Target, a bacterial CdiI immunity protein domain-containing protein: MHADSLARELAGLISDYLVGELDFGSFEQAFVGLTWNAHQLGDASLDEVVKDIEHALVQSRAHVFNETEFRRWLTDALHKLAVRT

Starting nanobody, numbered sequentially along the chain: EVQLVESGGGLVQTGDSLRLSCAASGSGVYFLMMAWFRQAPGKQRELVARVTATGITRYADFAKVRFTISRDTAKQTVYLQMSSLRPEDTAVYYCAVRTPDGWYWGQGTQVTVSS

Backbone model:
Amino acid sequence: MHADSLARELAGLISDYLVGELDFGSFEQAFVGLTWNAHQLGDASLDEVVKDIEHALVQSRAHVFNETEFRRWLTDALHKLAVRT
Amino acid sequence: EVQLVESGGGLVQTGDSLRLSCAASGSGVYFLMMAWFRQAPGKQRELVARVTATGITRYADFAKVRFTISRDTAKQTVYLQMSSLRPEDTAVYYCAVRTPDGWYWGQGTQVTVSS
């Protein structure tokens, strides 16, 4: 899979969460399945976005982020993915 | 800003098919969802169909059998294929897109279905 294709799939997954088509657990499961091997693509900007989402998931599971903060991190990630194009 | 270019409306007869198109663009914009709404005279605007960024579709009950929404992700274009048209489908059909900044609406395209 090319880095651009993964970025598009990730943006789509984030978008589906933000419009309410996925709950948190479904998003997390899909995110892990999509990105488990992403670092091997060697794309630094994609790696940064993946790490940001990983951080947001960890903080949300720990109850450090509420839903508003989690959504803000996902929105920021989406904007970073949009800039690639 | 977001720009929407709609096409495909017109005057048709009962039983005809019609394909609406809407191309969405904007610098640095990611479209979360693309949709078609319609508004008949004197009625509230209502959802016809919507499609998410990954291709998940939803339809109003009246549209489930006769209409198909599709999306060309590379072109950020949404289509509405309408089949077996009836006079009650007469309305202005609006393209809509959802972005992180909110909803944006097209100017609408008139569909008129005669008996």

Nothing here is measured; every structure and binding effect is a computational prediction.

## Round 1: p.Gly28Gln

Let's talk about p.Gly28Gln, in CDR1, where the glycine just grazes target Ala82. Predicted binding hardly changes, so the starting design remains the template. The glutamine only brushes target Val83, probably too peripheral a contact to matter.

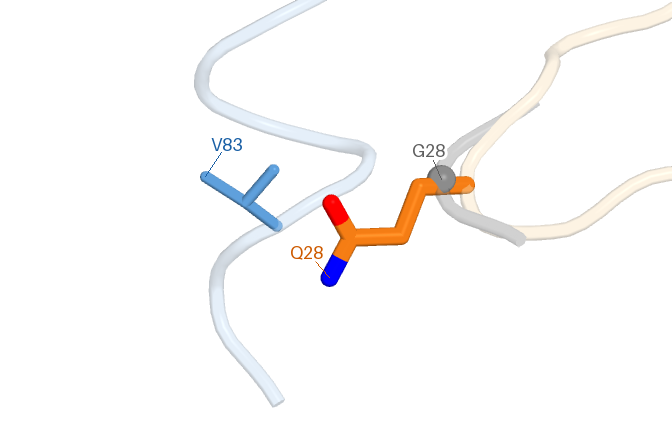
p.Gly28Gln beside target Val83, with the old side chain gray, the new one orange and target residues blue. The close-ups each come from a single predicted structure, whose polar contacts are dashed; some don't hold up in repeat predictions, and the text doesn't count them.

## Round 2: p.Arg50Phe

Arg50, in CDR2, forms a salt bridge with Glu21 on a target loop. Per the run, p.Arg50Phe appears to compromise binding. No reliable pose emerges, plausibly because a phenyl ring offers the carboxylate neither charge nor hydrogen bonds.

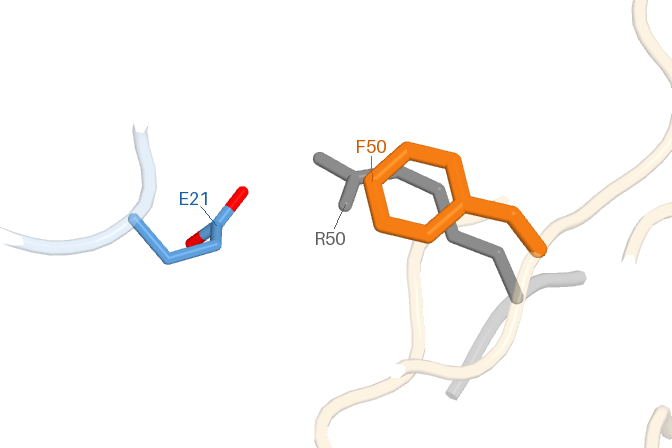
p.Arg50Phe beside target Glu21.

## Round 3: p.Arg98Glu

Arg98, in CDR3, rests against target Val19. In this model, p.Arg98Glu appears to leave the binder better at binding, and the variant becomes the template. The glutamate scarcely reaches Val19, but binder Tyr30 now contacts target Ser15, as does binder Leu32 through a backbone hydrogen bond. The benefit may be indirect, with CDR1 settling closer.

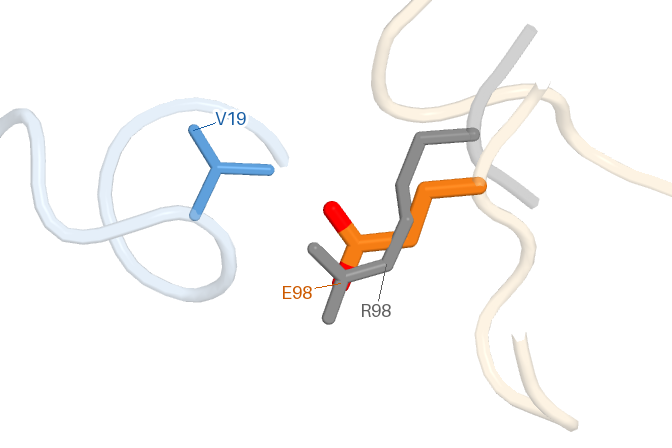
p.Arg98Glu beside target Val19.

## Round 4: p.Ala53Leu and p.Ile56Glu

Next come p.Ala53Leu and p.Ile56Glu in CDR2, where the alanine grazes target Ser15 and the isoleucine lies against target Glu21. Together they hurt predicted binding badly, and the model cannot place the binder reliably. Glutamate might repel Glu21, or leucine might crowd the helix; the pair cannot separate these explanations.

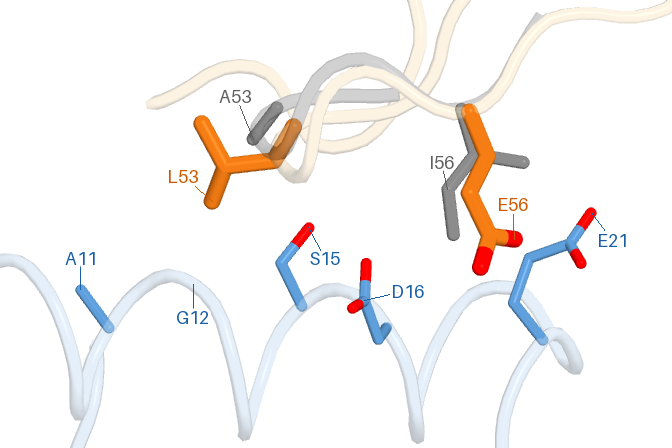
p.Ala53Leu and p.Ile56Glu overlaid on the template's pose, near target Ala11, Gly12, Ser15, Asp16 and Glu21.

## Round 5: p.Tyr30Leu

Tyr30, in CDR1, spans Ala11, Ser15 and Leu78 on two target helices. The run suggests that p.Tyr30Leu severely compromises binding. There is no trustworthy pose to inspect, but leucine probably lacks the reach and broad face to cover both helices.

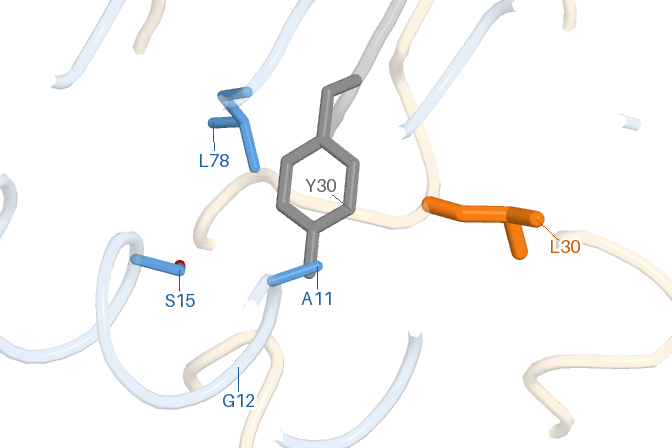
p.Tyr30Leu overlaid on the template's pose, near target Ala11, Gly12, Ser15 and Leu78.

## Round 6: p.Arg50Ala

p.Arg50Ala truncates the arginine that pairs with target Glu21. In this model, the binder ends up far worse at binding, without a dependable pose. Since both a small and a bulky replacement lose ground, the missing salt bridge is the likely cause.

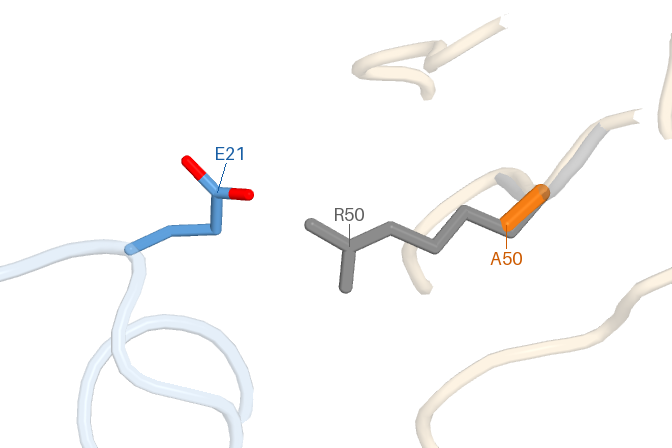
p.Arg50Ala overlaid on the template's pose, near target Glu21.

## Round 7: p.Thr54Tyr

Consider p.Thr54Tyr in CDR2, where threonine nestles against target Gly12 and Asp16 and hydrogen-bonds to the latter. It hurts predicted binding sharply, and no convincing complex forms. Glycine lets a partner approach the helix closely, so there is probably no room for a ring.

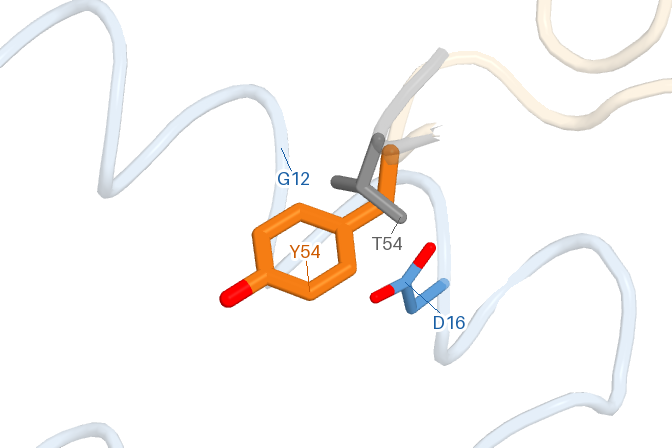
p.Thr54Tyr overlaid on the template's pose, near target Gly12 and Asp16.

## Round 8: p.Thr52Tyr and p.Ile56His

In the template, CDR2's Thr52 only skims target Asp16, Val19 and Glu21, while Ile56 leans on Glu21. Per the run, p.Thr52Tyr with p.Ile56His appears to compromise binding severely. The pose becomes uncertain. Two rings may overcrowd this area, though neither can be blamed individually.

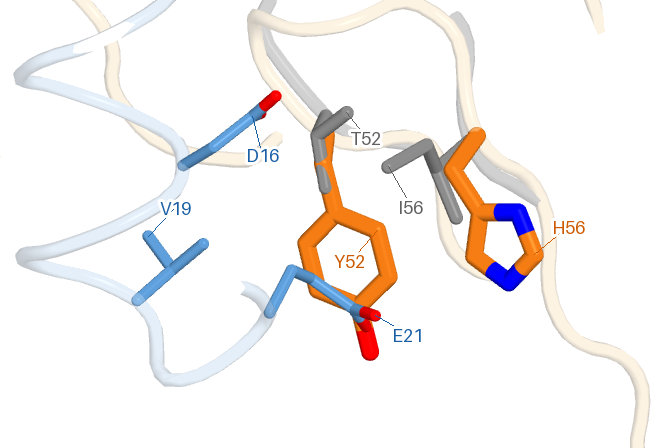
p.Thr52Tyr and p.Ile56His overlaid on the template's pose, near target Asp16, Val19 and Glu21.

## Round 9: p.Arg58Lys

Arg58, in CDR2, makes a second salt bridge to target Glu21. In this model, p.Arg58Lys leaves the binder much worse at binding, with no settled pose. Lysine keeps the charge, so arginine's reach and its flat, multiply hydrogen-bonding guanidinium group seem to matter.

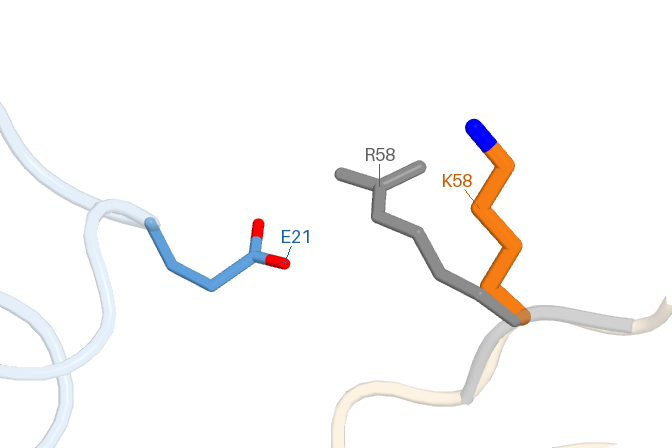
p.Arg58Lys overlaid on the template's pose, near target Glu21.

## Round 10: p.Phe31Ile and p.Pro100Leu

Take p.Phe31Ile and p.Pro100Leu together. Phe31, in CDR1, has no consistent target contact, and Pro100, in CDR3, now touches target Thr75. The pair helps predicted binding, and both mutations enter the template. Ile31 also stays clear, whereas Leu100 covers target Thr75, Leu78 and His79. That broader packing is a plausible explanation, although neither mutation is tested alone.

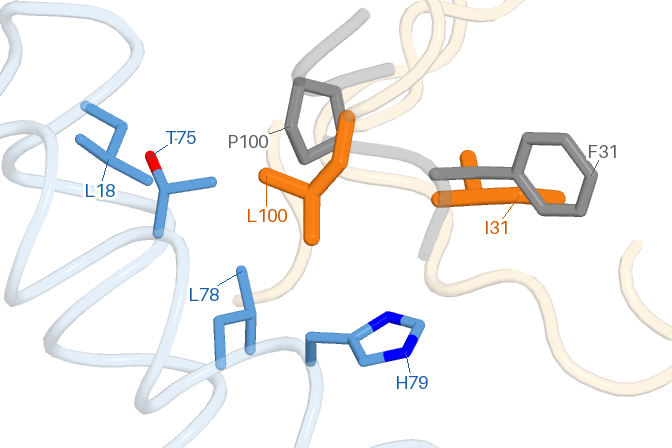
p.Pro100Leu and p.Phe31Ile, with target Leu18, Thr75, Leu78 and His79.

## Round 11: p.Leu32Ile

Leu32, in CDR1, sits against target Ser15 and Val19. The run suggests that p.Leu32Ile greatly compromises binding. Isoleucine keeps both contacts, but binder Tyr30 loses Ser15. Branching next to the backbone may shift the loop, though the contacts hardly explain so large a drop.

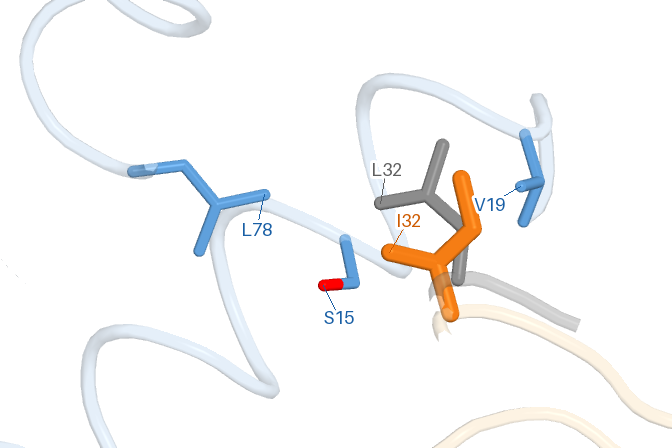
p.Leu32Ile beside target Ser15, Val19 and Leu78.

## Round 12: p.Thr54Asn

p.Thr54Asn replaces the threonine that meets target Gly12 and hydrogen-bonds to Asp16. In this model, the binder comes out worse at binding. Asparagine preserves those interactions and adds a hydrogen bond to the Gly12 backbone, yet binder Tyr30 loses target Ser15. Accommodating the larger side chain may cost more than the extra bond returns.

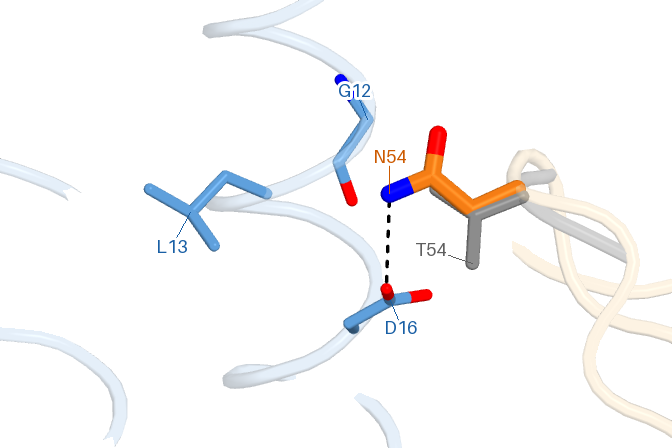
p.Thr54Asn beside target Gly12, Leu13 and Asp16.

## Round 13: p.Leu100Gln

Let's turn to p.Leu100Gln, at the leucine covering target Thr75, Leu78 and His79. It hurts predicted binding heavily. Glutamine retains only Leu78, and binder Tyr30 again loses target Ser15. A polar amide seems a poor substitute for hydrocarbon on this patch.

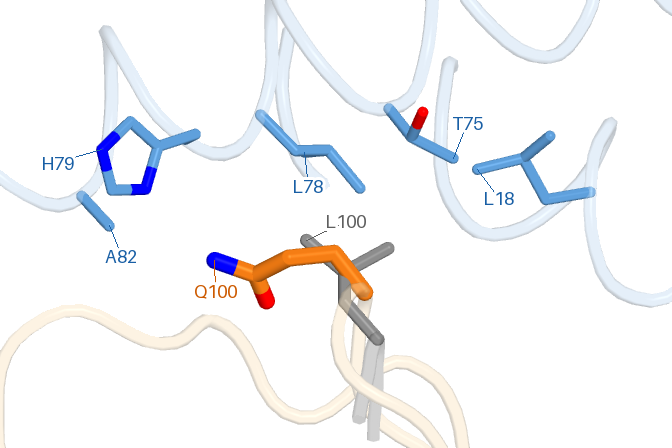
p.Leu100Gln beside target Leu18, Thr75, Leu78, His79 and Ala82.

## Round 14: p.Leu32Phe

p.Leu32Phe puts a ring where leucine meets target Ser15 and Val19. Per the run, it appears to compromise binding drastically. No credible pose is found, perhaps because a rigid ring cannot fit against the helix.

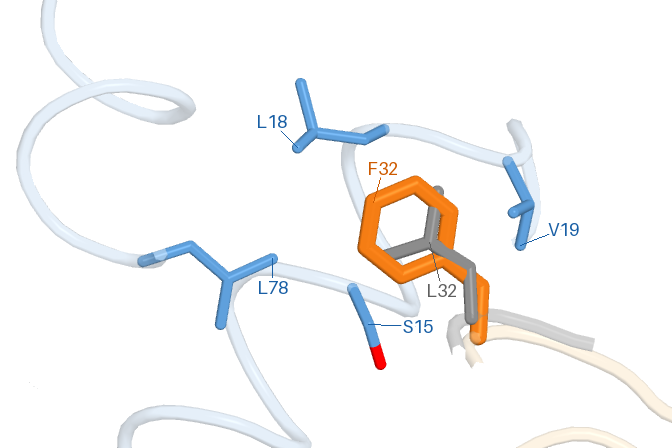
p.Leu32Phe with target Ser15, Leu18, Val19 and Leu78.

## Round 15: p.Leu32Met

p.Leu32Met offers an unbranched side chain at the same contact with target Ser15 and Val19. In this model, it leaves the binder better at binding and joins the template. Methionine keeps both partners and also reaches target Leu18 and Leu78. Its slender, flexible chain presumably slips between the helices where branched or aromatic ones fit less well.

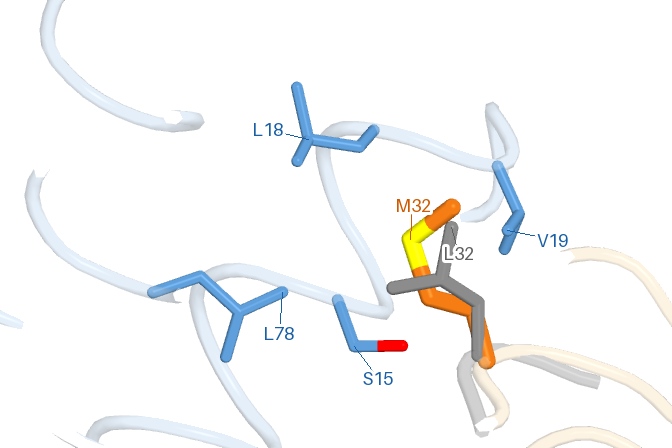
p.Leu32Met beside target Ser15, Leu18, Val19 and Leu78.

## Round 16: p.Met33Ile and p.Ala53Ser

Now for p.Met33Ile and p.Ala53Ser. Met33, in CDR1, contacts target Val19, and Ala53 grazes target Ser15. The combination helps predicted binding, and both mutations carry forward. Ile33 still meets Val19, while Ser53 brushes target Gly12 and Ser15. Such similar contacts do not reveal why, or which mutation is responsible.

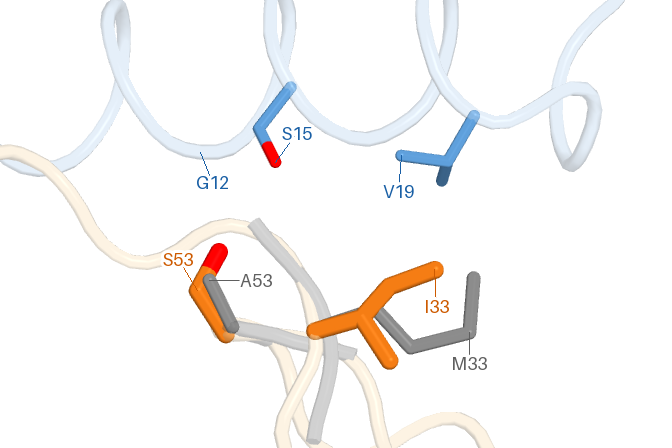
p.Met33Ile and p.Ala53Ser beside target Gly12, Ser15 and Val19.

## Round 17: p.Ile56Ser

Ile56 lies alongside target Glu21. The run suggests that p.Ile56Ser compromises binding. Serine hydrogen-bonds to Glu21, and binder Ser53 gains a hydrogen bond to target Ser15. These apparently cannot replace isoleucine's nonpolar bulk, which may shield the neighboring salt bridges from water.

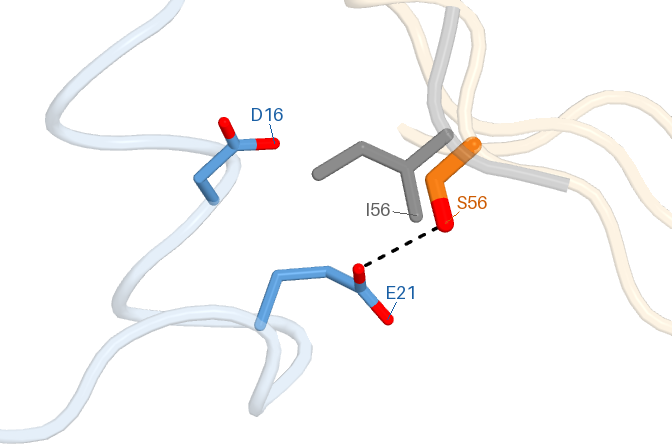
p.Ile56Ser beside target Asp16 and Glu21.

## Round 18: p.Arg58Tyr

p.Arg58Tyr exchanges one of the arginines paired with target Glu21 for a neutral aromatic. In this model, the binder is left worse at binding. Tyrosine makes no lasting target contact, which, like the lysine result, points to a specific need for arginine.

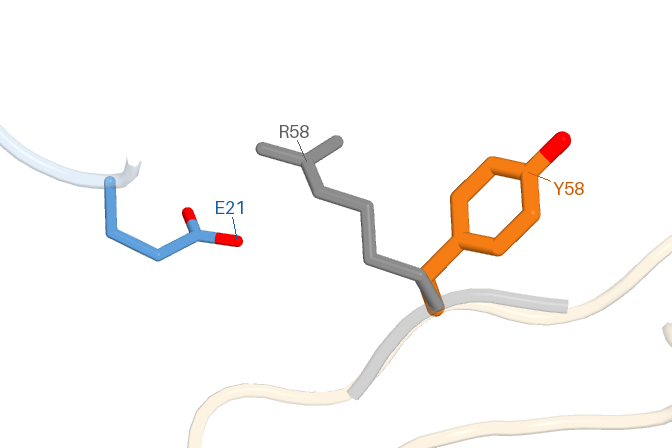
p.Arg58Tyr beside target Glu21.

## Round 19: p.Met32Phe

Let's talk about p.Met32Phe, at the methionine touching target Ser15, Leu18, Val19 and Leu78. It hurts predicted binding greatly, so the template stands. Phenylalanine keeps three of those partners but misses Leu18, again suggesting that shape matters more here than hydrophobic bulk.

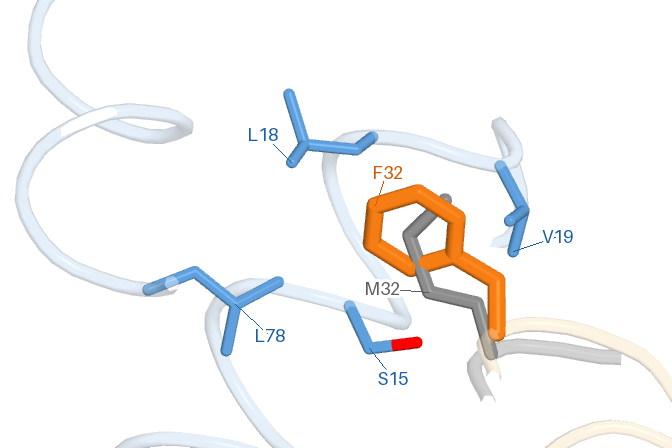
p.Met32Phe beside target Ser15, Leu18, Val19 and Leu78.

## The resulting design

The best design is the template from round 16, carrying p.Phe31Ile, p.Leu32Met, p.Met33Ile, p.Ala53Ser, p.Arg98Glu and p.Pro100Leu. It is predicted to bind far better than the start, with a confidently modelled interface.

Final sequence: EVQLVESGGGLVQTGDSLRLSCAASGSGVYIMIMAWFRQAPGKQRELVARVTSTGITRYADFAKVRFTISRDTAKQTVYLQMSSLRPEDTAVYYCAVETLDGWYWGQGTQVTVSS

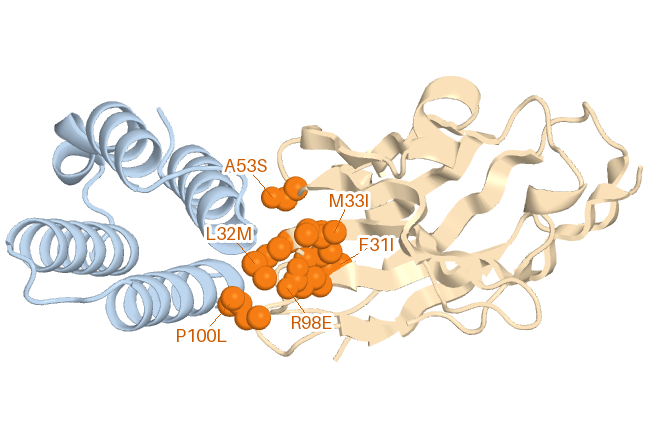
The final complex, with the target pale blue, the binder pale orange and side chains that differ from the start as orange spheres.

## What this target wants

Across the target's two helices, the predictions favor closely fitted, largely nonpolar side chains. Binder Tyr30 covers target Ala11, Ser15 and Leu78 and hydrogen-bonds to the Gly12 backbone. Flexible Met32 reaches target Leu18 and Leu78, Ile33 meets target Val19, and Leu100 covers target Thr75, Leu78 and His79.

On the acidic side, they favor arginines at binder positions 50 and 58 for target Glu21, with Ile56 alongside, and a compact threonine at 54 for target Asp16. Glutamate is preferred to arginine at 98, perhaps indirectly.

They disfavor leucine at 30, isoleucine or phenylalanine at 32, larger residues at 54, glutamine at 100 and replacing either bridging arginine, even with lysine at 58. Extra hydrogen bonds do not appear to repay the loss of well-fitted packing.